Mutating a minibinder against a DjlA domain protein

The target was the co-chaperone DjlA N-terminal domain-containing protein from Flavobacteriaceae.

Target sequence: MQGVQKLYQNLGKLFYAVAASDKVVREEEKKTLKNIVKEDWVSVDDFKDEYGTDAAYLIETIFDWLDENQPSAFSAFEDFKDFKKDHEEFFTPGINKLIWKTSDQIASSFSGKNKSELIMLSQLKAIL

Starting binder sequence: GIPEILKRIIRAFRGLVKAVQRGGDAPEAVDRVEDVVDELERAADSEDLRESARVLKKILKAIRKAGEEGKEERMEELVFHGFAKVKRLQD

In silico complex, binder last:
Amino acid sequence: MQGVQKLYQNLGKLFYAVAASDKVVREEEKKTLKNIVKEDWVSVDDFKDEYGTDAAYLIETIFDWLDENQPSAFSAFEDFKDFKKDHEEFFTPGINKLIWKTSDQIASSFSGKNKSELIMLSQLKAIL
Amino acid sequence: GIPEILKRIIRAFRGLVKAVQRGGDAPEAVDRVEDVVDELERAADSEDLRESARVLKKILKAIRKAGEEGKEERMEELVFHGFAKVKRLQD
């Protein structure tokens, strides 16, 4: 259970890195993430955390906090990469497909993918 | 009213995140959140909201314990968990 919370917090970092790859997080990207969390990530497991809350909502909470504090997309991506390296057991083919789908949809949500987003997605593909 | 109390809890939680991440006075920040959560519990107009306030207090107790034990990574995880819960109450 603690591991799932760490996964979702680090997914928030990844998705922030994708959205912030061209230095501006847009409202369309935020709305896209919120919808995907509700539709796809809440249903990934049927567990509620030890405090009765769907832990998947940590994804958007971390995203929002990072967007308020504006760390670099690079640093957020490196944090996710380090987590994945240390916790490969969470990254099943099903989870990896959903991570890619979410990242791709965020990158496409404003006006199609720009160069920074394509580079970020290429780096993500290399480690999934 | 309840919306204003929730705004104050959110503001207090932001202070707690900052205290934990930046080495501030985390025990004092926890106390500030708990005071407003106690106010929420007293003002709650449904059992669901009262129970949410009680759960927030359990999370705050766990944050104190993690801080006393020097478990900084666990402490931060718990703070974000509580933050997510109170943000869901505004929705």

All structures and binding effects described here were predicted by computation rather than measured.

Round 1 mutated the binder with I59V, and the modelled complex appeared about as stable as the starting one. This helix 3 position rested against target Y51 before and after, so the methyl group that valine lacks was probably dispensable. The starting design remained the parent sequence, the best so far and the basis for the next round.

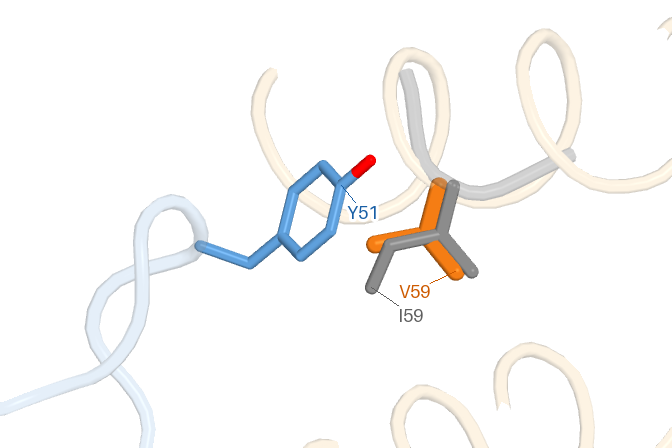
I59V beside target Y51, with the old side chain in gray, the new one in orange and the target in blue. The close-ups each come from a single predicted structure, whose polar contacts are dashed; only those that persist from model to model count as bonds in the text.

In round 2, E73G, E77D and L78K together impaired predicted binding. Within binder helix 4, glycine gave up the salt bridge from position 73 to target K6, while D77 formed one of its own. Lysine at 78 lost leucine's contact with target Y51, an aromatic ring that generally suits nonpolar neighbors. Either loss could have mattered, and the set was dropped.

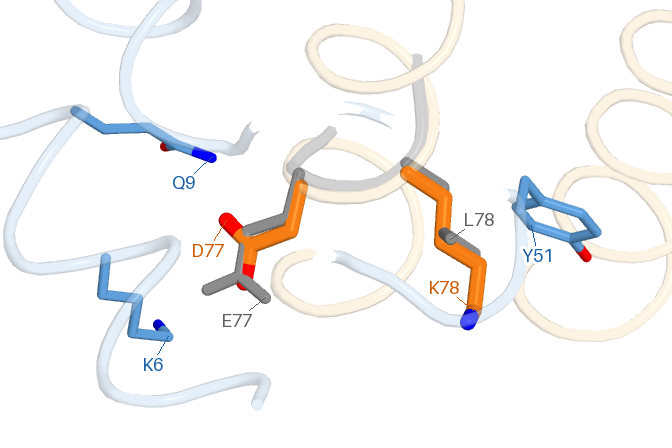
E77D and L78K with target K6, Q9 and Y51.

Round 3 combined E77D, H81Q and D91H, and computed affinity was far higher than for the parent sequence. Where binder E77 had simply leaned on target K6, D77 formed a salt bridge with it, plus a backbone hydrogen bond to target Q5. A turn along helix 4, glutamine at 81 traded histidine's hydrogen bond to target D49 for bonds to Q5 and E50.

At the binder's tail, D91 had only grazed target K34, whereas H91 lay against target K34 and Y57 and hydrogen-bonded to E60. The richer polar network plausibly explained the gain, though no single mutation could claim it. This variant became the parent sequence.

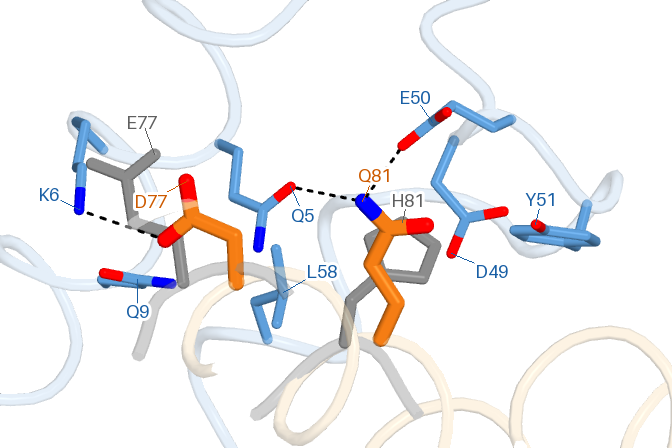
H81Q and E77D among target Q5, K6, D49, E50 and Y51.

Carrying H91Q in round 4, the modelled complex looked about as stable as that of the parent sequence. Glutamine kept none of histidine's contacts with target K34, Y57 and E60, so the contacts did not explain the tie. H91 stayed.

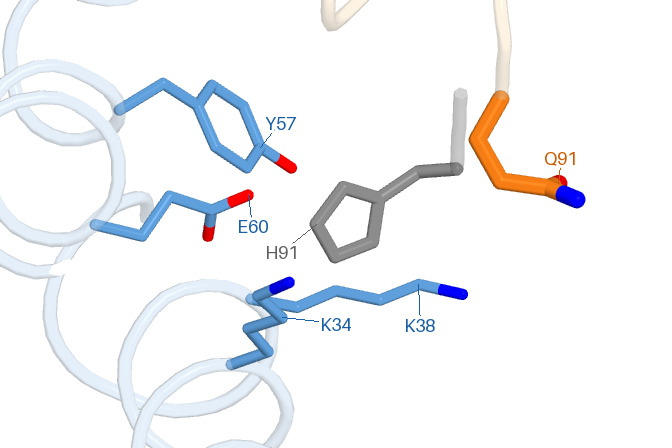
H91Q with target K34, K38, Y57 and E60.

Introduced in round 5, R74N weakened predicted binding. The helix 4 arginine had formed a salt bridge with E50 in a target loop, while the short, neutral asparagine merely brushed target M1. Binder Q81 also lost its hydrogen bond to E50, suggesting that this acid was worth holding. R74 was retained.

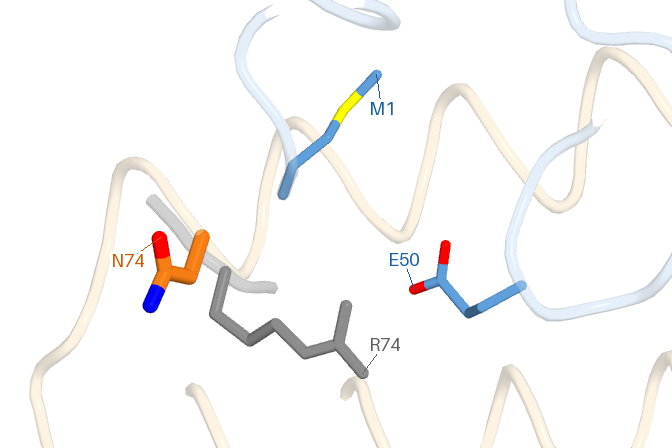
R74N with target M1 and E50.

Round 6 tried K87N, and expected affinity fell below that of the parent sequence. Near the end of helix 4, lysine had stretched along target E60, T61 and D64, pairing its charge with D64. Asparagine scarcely reached T61, probably being too short for this patch, and was not kept.

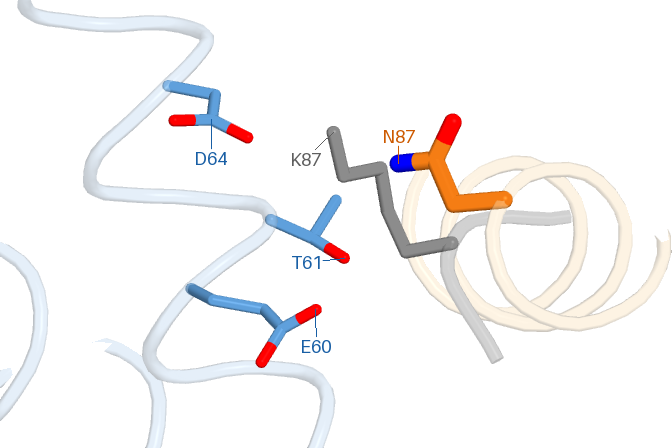
K87N with target E60, T61 and D64.

With D77Y in round 7, the complex was predicted to be less stable. Tyrosine settled against target Q9 but gave up the salt bridge to target K6 and the backbone hydrogen bond to Q5. A small acid apparently suited the nearby lysine better than a bulky ring did, and D77 stayed.

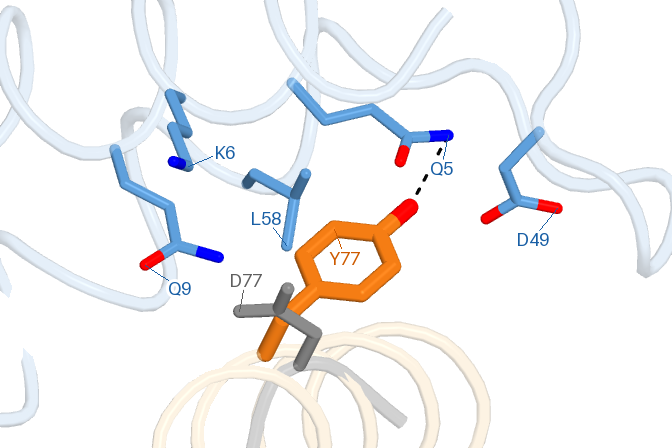
D77Y among target Q5, K6, Q9, D49 and L58.

Round 8 introduced K18E, R74D and F80D, which severely impaired predicted binding. The variant could not be placed reliably on the target, leaving only the old contacts as clues. Binder K18 had touched target W65, binder R74 had paired with target E50, and binder F80 had covered target I62 and W65. The new acids would presumably have faced nonpolar surface or a like charge. None was carried forward.

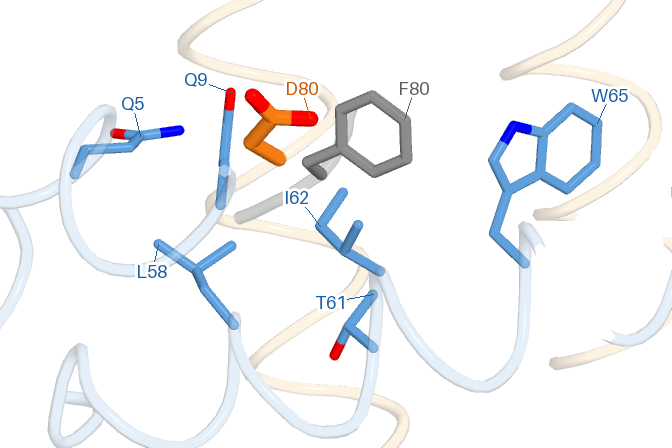
F80D laid onto the parent sequence's pose, with target Q5, Q9, L58, T61, I62 and W65.

For the Q21W variant of round 9, computed affinity was lower than for the parent sequence. Despite its size, tryptophan at this helix 1 position only skimmed target W65, as glutamine had. Elsewhere, binder D77 lost its backbone hydrogen bond to target Q5, but the local contacts offered no clear cause. Q21 was kept.

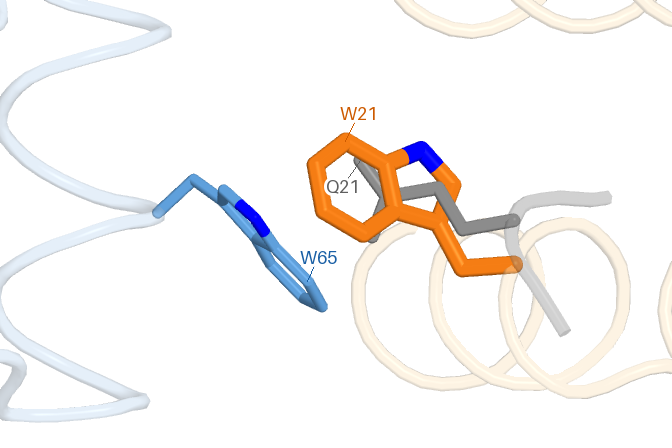
Q21W beside target W65.

Carrying K18L, D77V and F80M in round 10, the modelled complex appeared far less stable. Binder L18 still lay against target W65, but valine at 77 let go of target Q5 and K6. Methionine at 80 made only glancing contact with target L58, T61 and I62, where phenylalanine had pressed on I62 and W65. Losing a charge pair and an aromatic contact together was the likely cost, and the set was discarded.

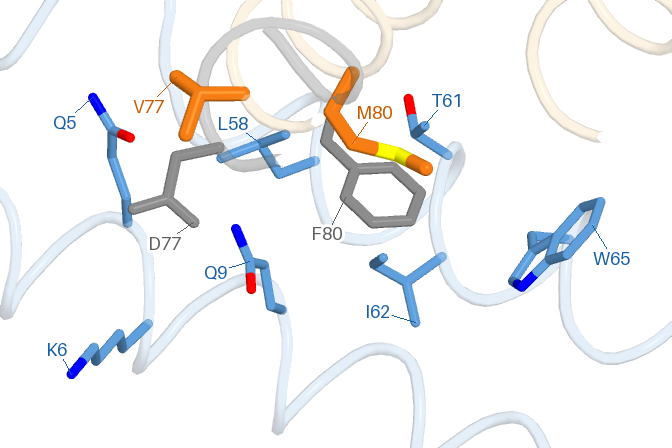
F80M and D77V with target Q5, K6, L58, T61, I62 and W65.

In round 11, K87Y had essentially no effect on predicted binding. Tyrosine spanned target E60, T61 and D64 as lysine had, replacing the salt bridge to D64 with a hydrogen bond. Set beside K87N, this suggested that reach and a polar tip mattered more than charge. The parent sequence kept K87.

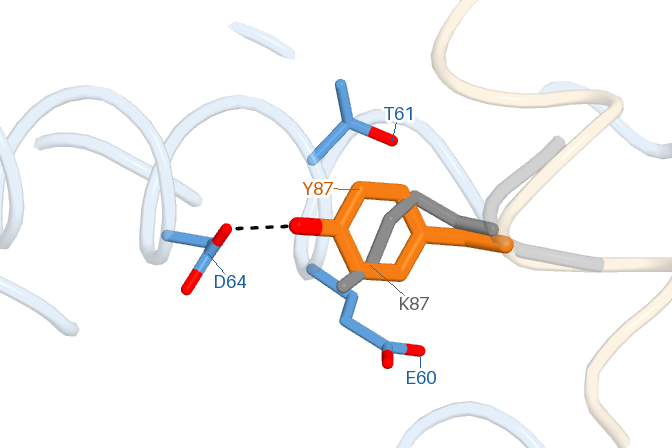
K87Y with target E60, T61 and D64.

Round 12 made the mutation K85R, and expected affinity rose above that of the parent sequence. The helix 4 lysine had hardly met target Y51 and T53. Arginine hydrogen-bonded to the Y51 backbone and to T53, and also nestled against the latter. Its broad guanidinium group, rich in hydrogen bond donors, probably fitted this loop better. Binder L78 and H91 also picked up target Y51 and K38, respectively, and the variant became the parent sequence.

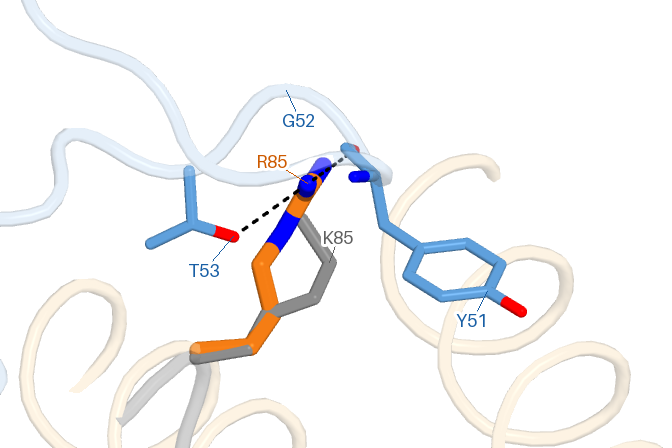
K85R with target Y51, G52 and T53.

With G1M, R85E and H91Q in round 13, the complex was predicted to be far less stable. Binder position 1 made no lasting contact in either form. Glutamate at 85 still touched target T53 but could not donate arginine's hydrogen bonds, while binder Q91 kept a bond to target E60 and lost the packing on K34, K38 and Y57. The damage probably came from these latter positions, and the set was dropped.

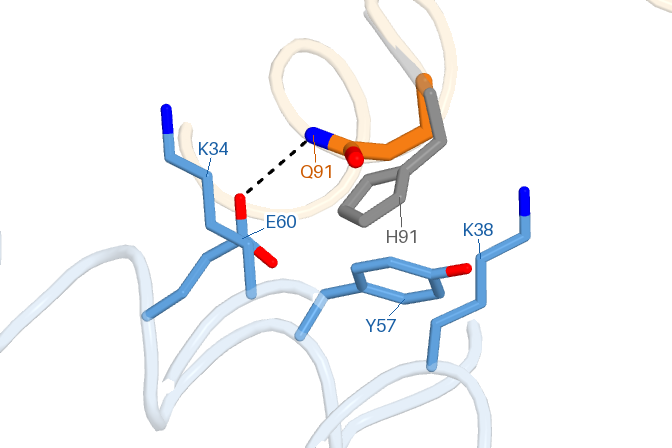
H91Q near target K34, K38, Y57 and E60.

Introduced alone in round 14, H91Q impaired predicted binding. Glutamine only grazed target K38, giving up histidine's packing and its hydrogen bond to target E60. The same mutation had been neutral in round 4, perhaps because histidine had not yet settled against K38. The drop was smaller than in round 13, hinting that R85E had added to that loss. H91 again stayed.

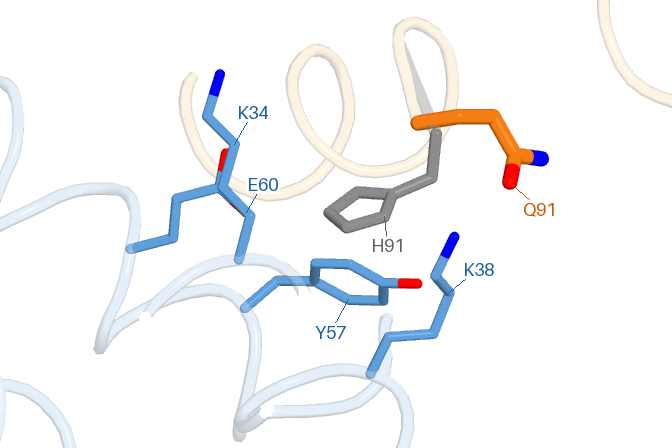
H91Q alongside target K34, K38, Y57 and E60.

The A84I variant of round 15 had far lower computed affinity than the parent sequence. Alanine on helix 4 had sat against target Y57 and L58, and with isoleucine no dependable binding arrangement emerged. There was probably no room for a branched side chain, and the mutation was rejected.

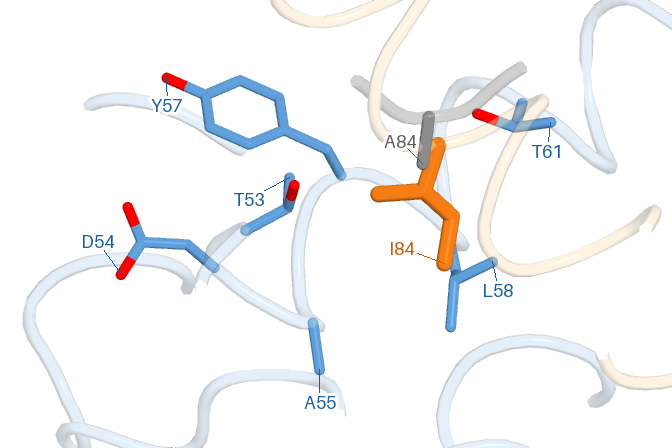
A84I laid onto the parent sequence's pose, with target T53, D54, A55, Y57, L58 and T61.

Carrying A84K in round 16, the modelled complex appeared far less stable than that of the parent sequence. The binder's placement was again uncertain. Since both a nonpolar and a charged replacement had failed beside target Y57 and L58, size was the likeliest problem. A84 remained.

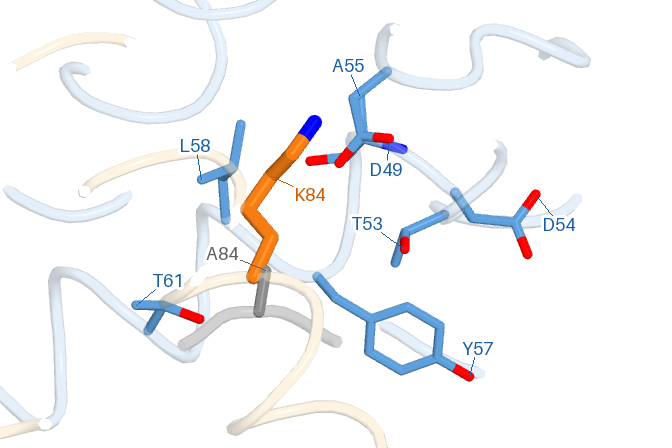
A84K laid onto the parent sequence's pose, with target D49, T53, D54, A55, Y57, L58 and T61.

In round 17, R14K, R85W and H91E greatly weakened predicted binding. Binder K14 stayed on target W65 and E68 and added a salt bridge to the latter. Tryptophan at 85 covered target Y51 and T53 without arginine's hydrogen bonds. Glutamate at 91 paired with target K34 but also came close to the negative E60. Lost bonds and repulsion may both have contributed, and the parent sequence stood.

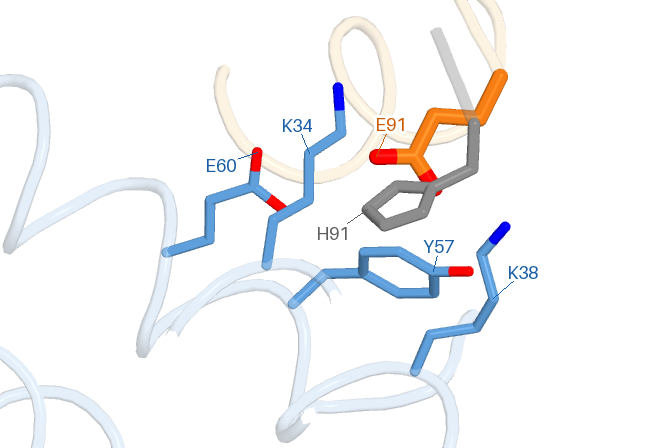
H91E with target K34, K38, Y57 and E60.

Round 18 tested R14Y, and expected affinity was higher than for the parent sequence. On helix 1, tyrosine lay against target W65 and E68 just as arginine had. An aromatic ring may have complemented the tryptophan better, although the unchanged partners left the cause open. The mutation was kept.

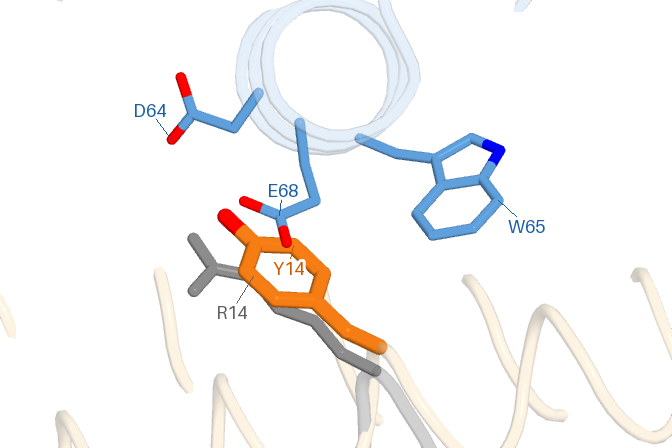
R14Y with target D64, W65 and E68.

The best design overall carried R14Y, E77D, H81Q, K85R and D91H, and was predicted to bind far better than the start.

Final binder sequence: GIPEILKRIIRAFYGLVKAVQRGGDAPEAVDRVEDVVDELERAADSEDLRESARVLKKILKAIRKAGEEGKEERMEDLVFQGFARVKRLQH

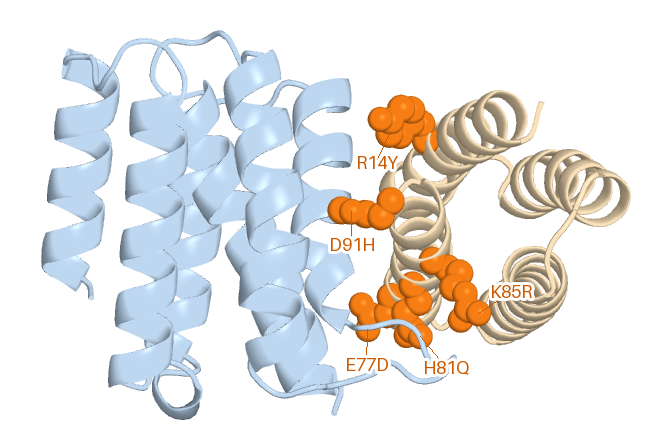
The final complex, with the target in pale blue, the binder in pale orange and side chains that differ from the start as orange spheres.

Against this target, the predictions favored an interface carried mainly by binder helix 4. At its center they preferred a small alanine at 84 against target Y57 and L58. Aromatic rings appeared to suit target W65, with tyrosine at binder position 14 and phenylalanine at 80, though the latter was never changed alone. Nonpolar binder residues at 55, 59 and 78 met target Y51.

Around that center, the predictions favored matched polar partners: arginine at 74 for target E50, aspartate at 77 for target K6, and arginine at 85 to donate hydrogen bonds to the target loop at Y51 and T53. Glutamine at 81, introduced only in combination, linked target Q5 and E50. Binder position 87 did best with a long, polar-tipped side chain reaching target D64, and 91 with histidine among target K34, K38, Y57 and E60. The changes to avoid were bulk at 84, a short side chain at 87, loss of the charge pairs at 74 and 77 and, judging from combined mutations, acids at 80, 85 or 91.